Scientist: The target is a putative nucleic acid-binding protein from the Rhizobium/Agrobacterium group, and the binder is a 67-residue minibinder.

Target sequence: MGGVGRIYLDTNLFITAFETQSGVVGKVALLLGGPVHKPQRFVTSELTLAELLVLPYRNADAALIDLYDKLLSNSPWLDVRQVYRDIMPGAARLRAANLGLKLPDAIHLATAVDAGCTYFLTYDLGIAKVKLPSDSTLTILRPDEATLTSLLESLAE

Starting design: GIEEIKKEIKRLEHRIYVLSINIKGLYKMLKEMNSEETKDSIKDLIEVRDELIKLLKEAIKELKELQ

Predicted starting complex, target first:
């Protein structure tokens, strides 16, 4: 992967890292911490925080609430984008072209495009099938073990 | 139950581990570029990790009492 560019992390990457008991978690954990020497490399959205906090609030998990709030508020390696008005037409166009694409997913994708991301990491099969505009440079990746290994190696370079 | 406590211990250990990797990366960033934002992030995340460690110690004590 020459020229990795900026990488958008959806909500499920954080859930996988902190809330699952899956055996794949180690590579996701390294992704969140390993390439921190480049502050503008990783991108997400304030919408991601809203999605992350639902279950912790429902479960009264105060420590996880505090973790996500601090991680997404003050992390110099993570660009947490506000949900600006100027991405809304792009989100609407994505939904018009992709029946079944939910509004939060369209906002994440539009945010990734607006931020100039080259990759969008997601486990969501519905997002993986999205038809992007023909002039889009965004690549949607499912972060399986092989993909994460290749990505981590590219980021170390 | 015992199984619920064991699951909680595993969750806490994992969260502490992932957070520790992130904090280590932040110290690397601080060494390369000394910024107040990075210092504040490290302080905040260490506080979270200390609370998780406290919860872990409590869960281990509870498991020991049931066994």
């Amino acid at each position: 992967m020459g020229g990795v560019g900026r990488i958008y992390l959806d909500t499920n990457l954080f859930i996988t890292a902190f809330e699952t008991q899956s055996g794949v978690v180690g590579k996701v954990a390294l992704l969140l911490g390993g390439p921190v020497h480049k502050p503008q490399r990783f991108v997400t959205s304030e919408l991601t925080l809203a999605e992350l906090l639902v279950l912790p609030y429902r479960n009264a998990d105060a420590a996880l609430i505090d973790l996500y709030d601090k991680l997404l508020s003050n992390s110099p390696w993570l660009d947490v984008r506000q949900v600006y008005r100027d991405i809304m037409p792009g989100a609407a166009r994505l939904r018009a072209a992709n029946l079944g694409l939910k509004l939060p997913d369209a906002i994440h994708l539009a945010t990734a495009v607006d931020a100039g991301c080259t990759y969008f990491l997601t486990y969501d099969l519905g997002i993986a099938k999205v038809k992007l505009p023909s002039d889009s440079t965004l690549t949607i990746l499912r972060p399986d073990e092989a993909t994460l290994t290749s990505l981590l190696e590219s980021l170390a370079e | 139950g015992i199984e619920e406590i064991k699951k909680e211990i595993k969750r806490l250990e994992h969260r502490i581990y992932v957070l520790s990797i992130n904090i280590k990366g932040l110290y690397k960033m601080l060494k390369e570029m000394n910024s107040e934002e990075t210092k504040d992030s490290i302080k905040d995340l260490i506080e979270v990790r200390d609370e998780l460690i406290k919860l872990l110690k409590e869960a281990i004590k509870e498991l020991k009492e049931l066994q």

Where does it sit?

Colleague: Its two helices lie across a largely hydrophobic patch that includes the target's Phe18, Ala29, Leu67 and Leu71, bordered by Asp61, Lys70 and a loop carrying Asn74 and Pro76. All structures and binding effects here are computed, not measured, and may be mistaken.

Scientist: The binder's Asn22, in helix 1, hydrogen-bonds to the backbone of target Leu32, and its Leu52, in helix 2, grazes target Ala63 and Leu67. Can I order N22R with L52N without worrying about losing binding?

Colleague: No, predicted binding drops. Arg22 keeps the bond and adds target Gly33 and Trp77, while Asn52 stays marginal. The binder loses contacts with target Pro39 and Pro76, so arginine may shift the fit, though either mutation could be responsible.

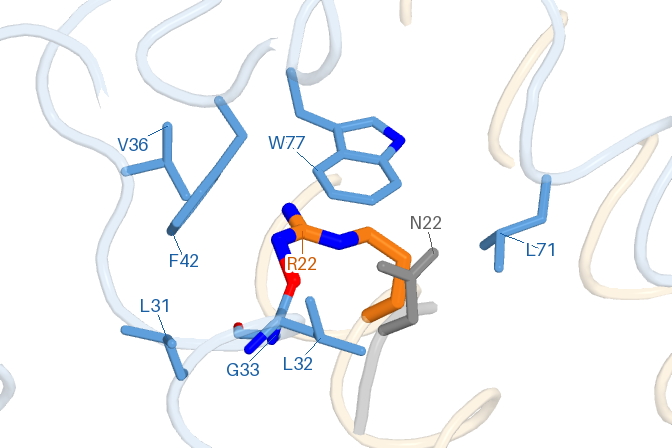
N22R near target Leu32, Gly33 and Trp77, with the old side chain gray, the new one orange and target residues blue. Throughout, dashed lines are the polar contacts of just the one model drawn; the text goes by what most predictions agree on, which may be fewer bonds.

Scientist: Binder Leu19 brushes target Phe18 and Leu67, while binder Asp44 rests against target Lys70 and hydrogen-bonds to Asn74. Is binding preserved, improved or reduced following L19Q with D44N?

Colleague: Greatly reduced, in the prediction, with no reliable bound arrangement. Putting a polar group by a hydrophobic patch and removing a negative charge beside lysine could both hurt.

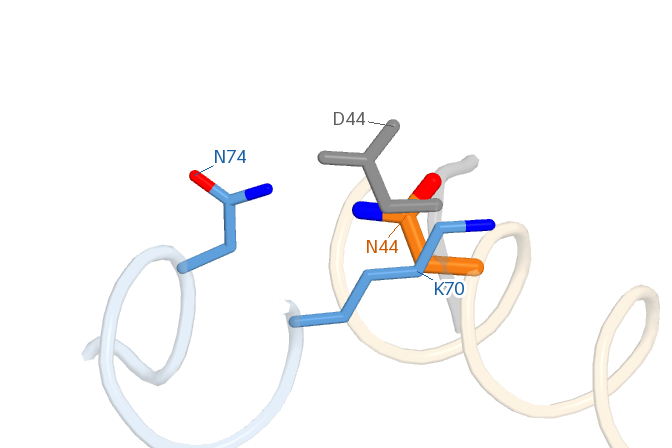
D44N beside target Lys70 and Asn74.

Scientist: Binder Lys7 has no lasting contact, and binder Leu26 lies on target Pro76. How does K7E with L26F compare with the best design so far?

Colleague: Its predicted affinity falls far short. Glu7 stays clear, and Phe26 meets target Trp77 instead. Other contacts with target Leu32, Pro39 and Pro76 vanish, suggesting the ring displaces its neighbors, although the charge reversal may contribute.

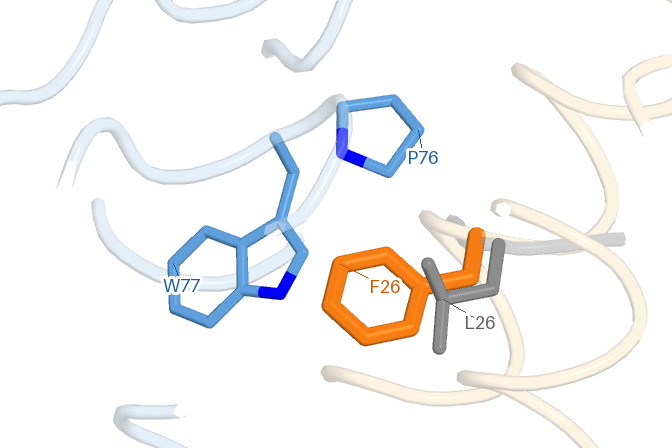
L26F beside target Pro76 and Trp77.

Scientist: Binder Ile21 covers target Ala29, Leu30 and Gly33, and binder Ser41 hydrogen-bonds to the backbone of target Asn74. In what direction, if any, would I21M with S41V move binding?

Colleague: Sharply downward, by prediction, and the binder's placement becomes uncertain. Valine lacks the hydroxyl for that bond, and methionine may fit less snugly than isoleucine.

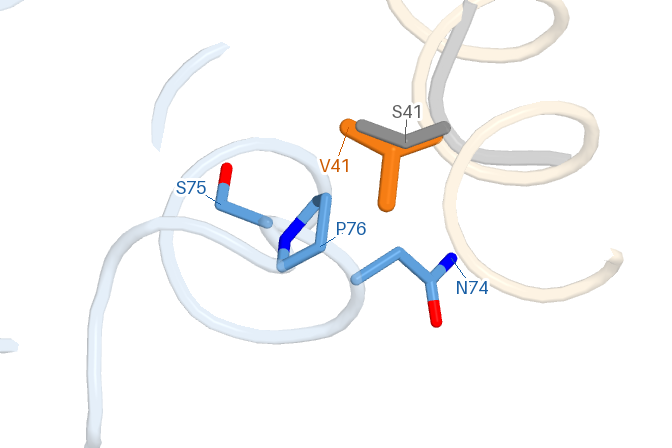
S41V laid onto the earlier design's pose, near target Asn74, Ser75 and Pro76.

Scientist: The binder's His14 and Arg15 hydrogen-bond to the backbones of target Ala17 and Phe18 respectively, and Arg15 forms a salt bridge with target Asp61. Could I safely order H14Y with R15Y?

Colleague: No, expect much weaker binding. Tyr14 keeps its bond and adds packing, but Tyr15 gives up the backbone bond and offers target Asp61 only a neutral hydrogen bond. Losing the charge pair is a plausible cause.

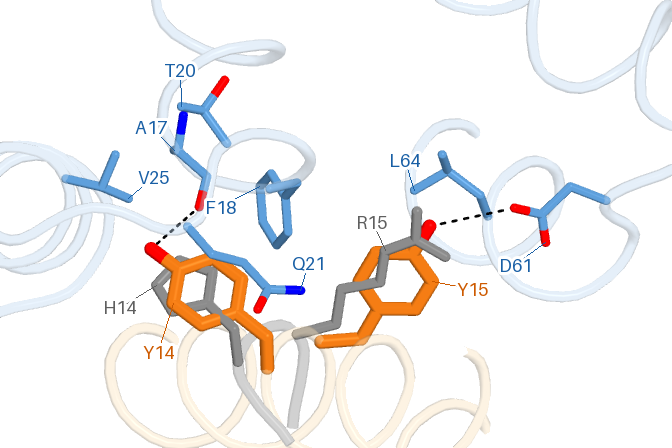
H14Y and R15Y near target Ala17, Phe18 and Asp61.

Scientist: Take binder Leu19 alone, with its light touch on target Phe18 and Leu67. Does L19S preserve, improve or reduce binding?

Colleague: It greatly reduces predicted binding, leaving no dependable model of the complex. Leucine evidently matters more than its sparse contacts suggest, perhaps by sealing the hydrophobic patch or supporting the binder's fold.

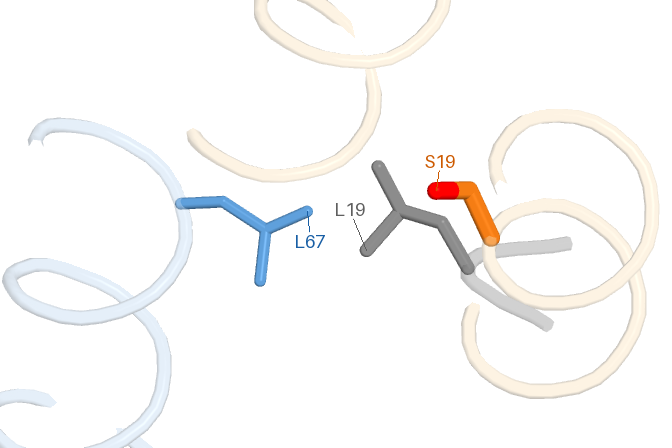
L19S laid onto the earlier design's pose, near target Leu67.

Scientist: Next to that leucine, binder Val18 nestles against target Ala17, Phe18 and Ala29. How does the V18L, L19F variant compare?

Colleague: It falls far short in predicted affinity, with no convincing placement. Both mutations stay hydrophobic but add bulk, so crowding is a reasonable guess.

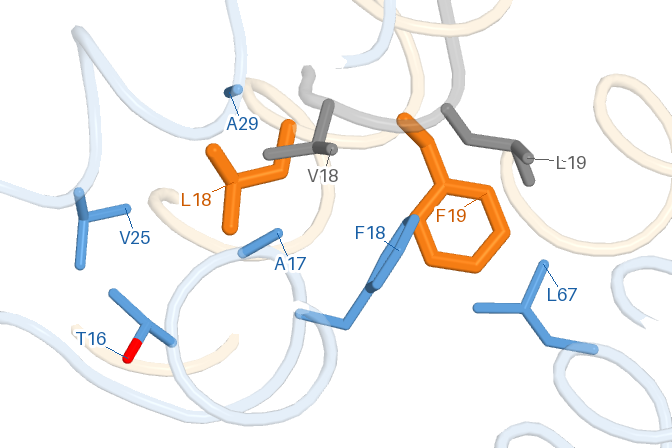
V18L and L19F near target Ala17, Phe18, Ala29 and Leu67.

Scientist: Binder Asn22 still bonds to target Leu32, and binder Leu52 hardly reaches target Ala63 and Leu67. Which way would N22I with L52Y move binding?

Colleague: Upward, in the prediction, making this the best design so far. Ile22 trades its hydrogen bond for packing on target Phe18 and Leu32. Tyr52 lies against target Ala63 and Leu67 and hydrogen-bonds to the backbones of Ala63 and Leu64. Binder Leu19 settles in more closely, and Leu26 shifts to target Trp77. Fuller hydrophobic coverage probably helps, though neither mutation can take sole credit.

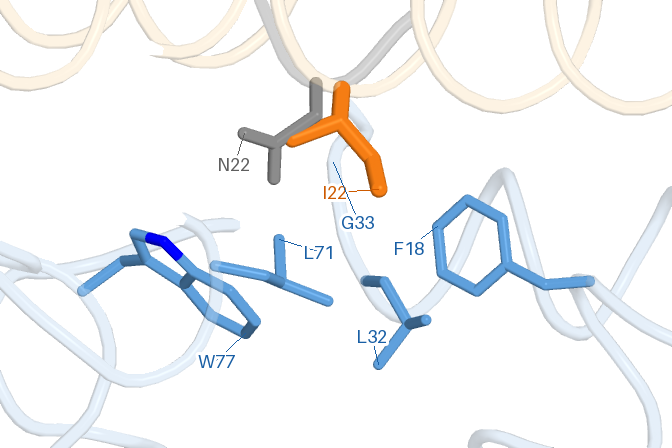
N22I near target Phe18 and Leu32.

Scientist: We carry both forward. Binder Arg15 still pairs with target Asp61, and binder Leu26 now touches target Trp77. Can I order R15W with L26W without losing binding?

Colleague: No, predicted binding drops. Trp15 keeps the bond to target Phe18 but loses the salt bridge, although binder Arg11 gains one with Asp61. Trp26 reaches target Leu32, Gly33 and Trp77. Packing disappears elsewhere, so the large rings may disturb the fit.

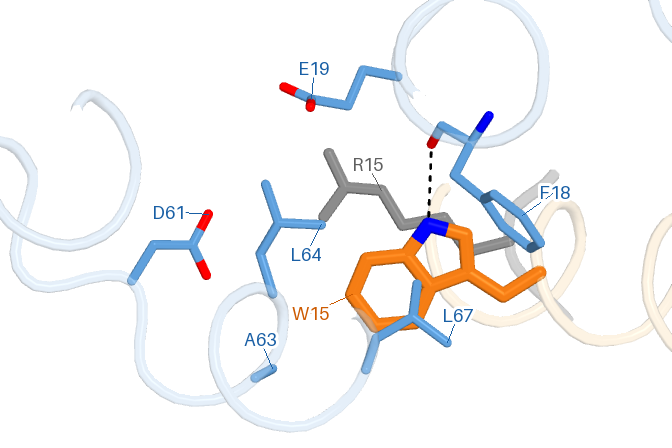
R15W near target Phe18, Asp61 and Leu64.

Scientist: Binder Lys10 skims target Gln21, and binder His14 now hydrogen-bonds to the backbones of target Ala17 and Thr20. Is binding preserved, improved or reduced by K10R with H14E?

Colleague: Preserved, as modelled, so neither is adopted. Arg10 stays peripheral, and Glu14 loses both bonds while still touching target Gln21 and Val25. Those bonds seem dispensable, perhaps because water can replace them.

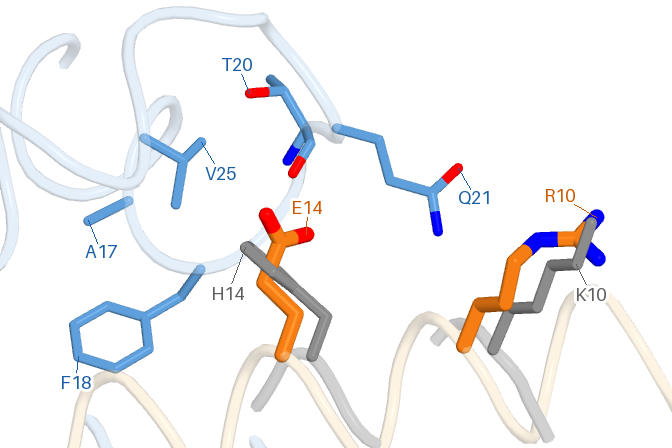
H14E and K10R near target Ala17, Thr20, Gln21 and Val25.

Scientist: Binder Glu51, in helix 2, only just meets target Ala63. How does E51F compare in affinity?

Colleague: It is predicted to fall short. Phe51 does settle against that alanine, so the contacts don't explain the loss.

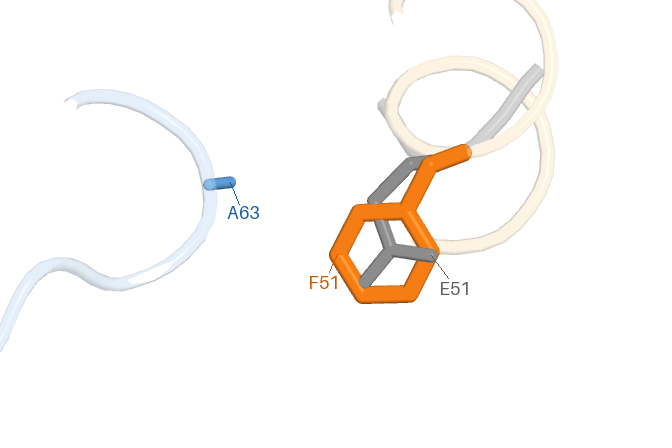
E51F beside target Ala63.

Scientist: Binder Arg15 holds target Phe18 and Asp61, and binder Tyr52 holds target Ala63, Leu64 and Leu67. Where would R15K with Y52N take binding?

Colleague: Far downward, by prediction. Lys15 touches only target Leu67, and Asn52 scarcely reaches Ala63. The salt bridge and their backbone bonds are gone, suggesting that positive charge cannot replace arginine's reach and branched tip, though losing tyrosine may matter as much.

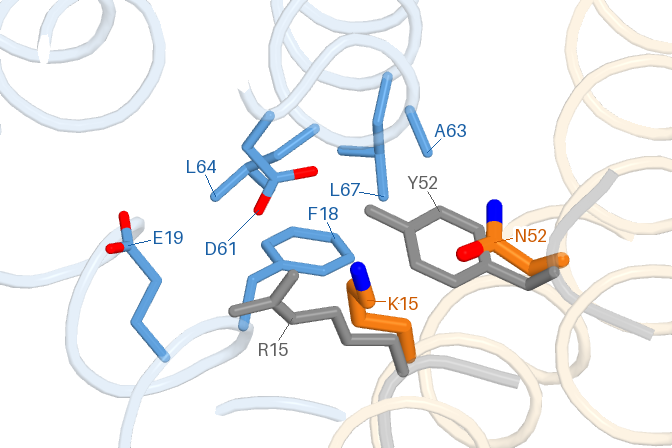
R15K and Y52N near target Phe18, Asp61, Ala63 and Leu64.

Scientist: Binder Lys28, in helix 1, has no persistent target contact. Is K28V safe to order?

Colleague: Yes, predicted binding holds steady. Valine makes no lasting contact either, so there is little reason to keep it.

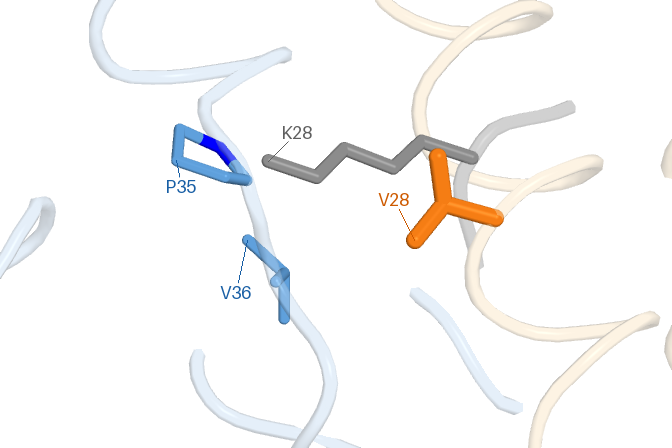
K28V near target Pro35 and Val36.

Scientist: Binder Val48, in helix 2, sits against target Asp66, Leu67 and Lys70. Does V48M preserve, improve or reduce binding?

Colleague: It sharply reduces predicted binding. Met48 touches the same residues, but binder Leu45 loses target Lys70 and Leu71. The longer side chain may prop the helix away from the surface.

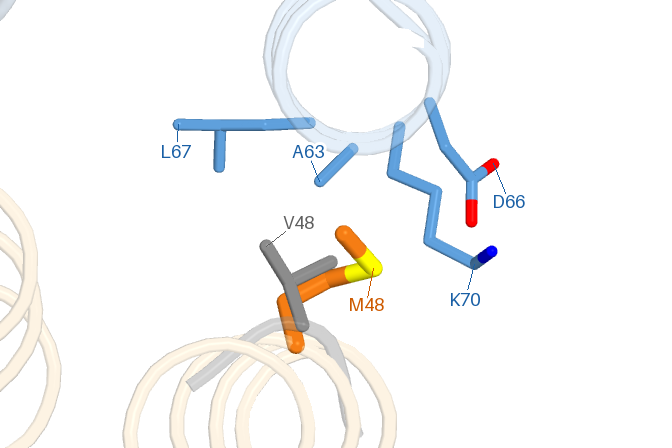
V48M near target Asp66, Leu67 and Lys70.

Scientist: One helical turn away, binder Leu45 leans on target Lys70 and Leu71. How does L45M compare with the best design so far?

Colleague: It outperforms it in predicted affinity and takes its place. Met45 keeps both partners, the backbone of binder Asp40 gains a hydrogen bond to target Asn74, and binder Ser41 rests on that asparagine again. Binder Leu26 returns to target Pro76. Flexible, unbranched methionine may let the helix settle against the loop.

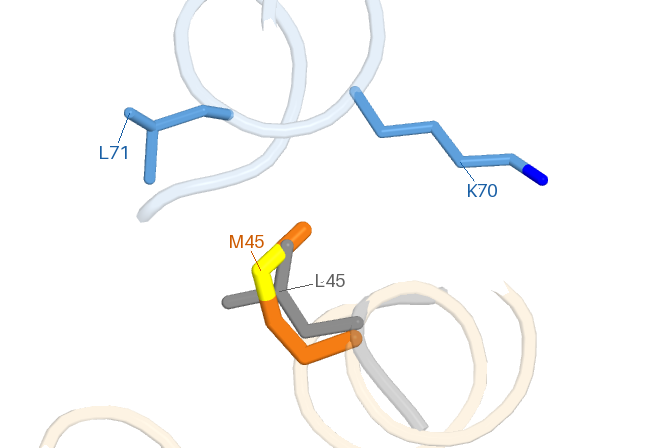
L45M beside target Lys70 and Leu71.

Scientist: With Met45 in place, binder Thr38 makes only glancing contact with target Pro76. In what direction would T38I move binding?

Colleague: Predicted binding stays put, so threonine remains. Ile38 lies more fully against the proline, but packing at this edge seems to add little.

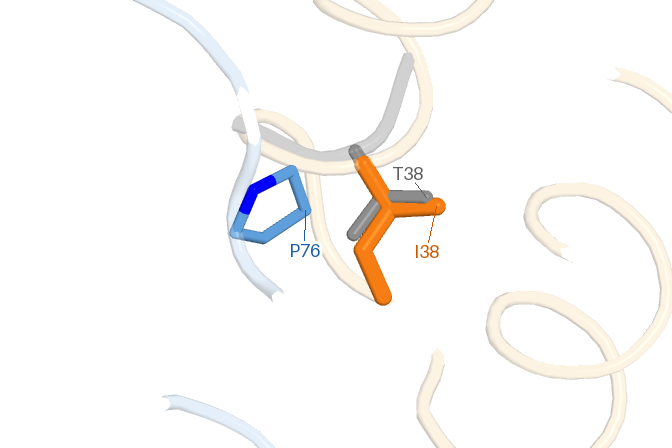
T38I beside target Pro76.

Scientist: Binder Leu26 also touches target Pro76. Can I order L26E without worrying about binding?

Colleague: Yes, it is expected to hold steady, though leucine stays. Glu26 keeps the proline and hydrogen-bonds to target Trp77, while binder Asp40 loses its bond to target Asn74. The gain and loss may cancel.

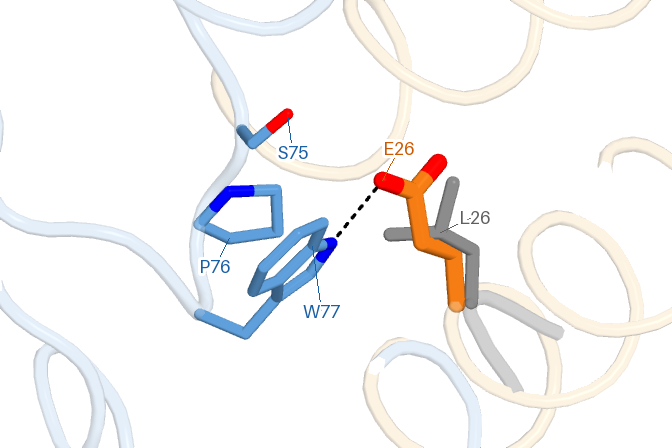
L26E beside target Pro76 and Trp77.

Scientist: Neither Lys7 nor Lys31 of the binder contacts the target consistently. Is binding preserved, improved or reduced following K7A with K31A?

Colleague: Preserved, in the prediction, and the lysines remain. The alanines also stay clear, so these positions probably contribute little.

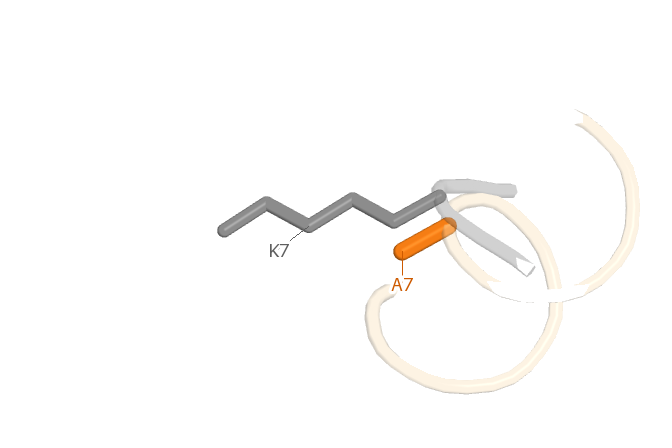
K7A, with no target residue close enough to draw.

Scientist: Binder Met45 lies against target Lys70 and Leu71. How does the M45W variant compare?

Colleague: Its predicted affinity falls far short. Trp45 adds target Leu67 and a backbone hydrogen bond to target Asn74, but binder Asp40 loses its bond and binder Glu47 its salt bridge with target Lys70. The rigid ring probably takes too much room.

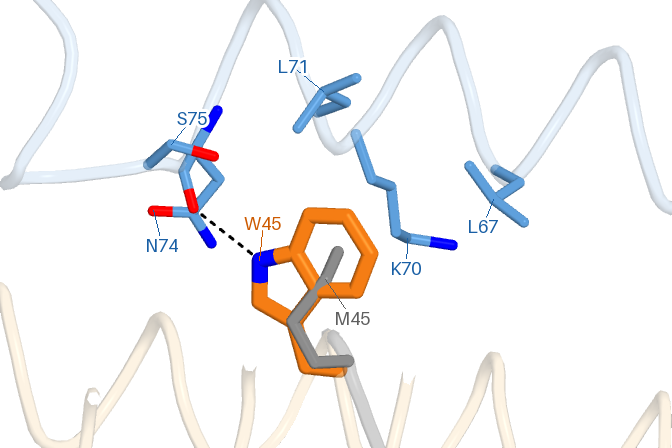
M45W near target Leu67, Lys70, Leu71 and Asn74.

Scientist: Which design comes out best overall?

Colleague: The one carrying N22I, L45M and L52Y. It is predicted to bind better than the start, with a confidently modelled interface.

Final design: GIEEIKKEIKRLEHRIYVLSIIIKGLYKMLKEMNSEETKDSIKDMIEVRDEYIKLLKEAIKELKELQ

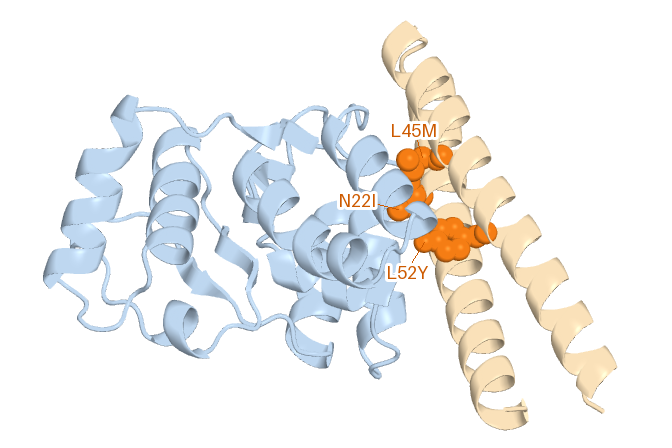
The final complex, with the target pale blue, the binder pale orange and the side chains that differ from the start as orange spheres.

Scientist: So what does this target want from a binder?

Colleague: The predictions favor closely fitting hydrophobic side chains flanked by polar anchors. In binder helix 1, that means Val18, Leu19 and Ile21 over the target's Phe18, Ala29 and Leu67, with Arg15 reaching target Asp61. In helix 2, they favor flexible Met45 and compact Val48, with Ser41, Asp44 and Glu47 engaging target Asn74 and Lys70.

They also favor Tyr52 together with Ile22, although only the tyrosine shows clear contacts in the final model. The evidence is firmest at binder positions 19, 45 and 48, where single mutations isolate the effect.

The predictions argue against serine at 19, methionine at 48, tryptophan at 45 and phenylalanine at 51, and less directly against replacing Arg15 or putting large rings at 26. Binder positions 7, 10, 14, 28, 31 and 38 look more forgiving. An added contact seems to pay only when the neighboring anchors stay in place.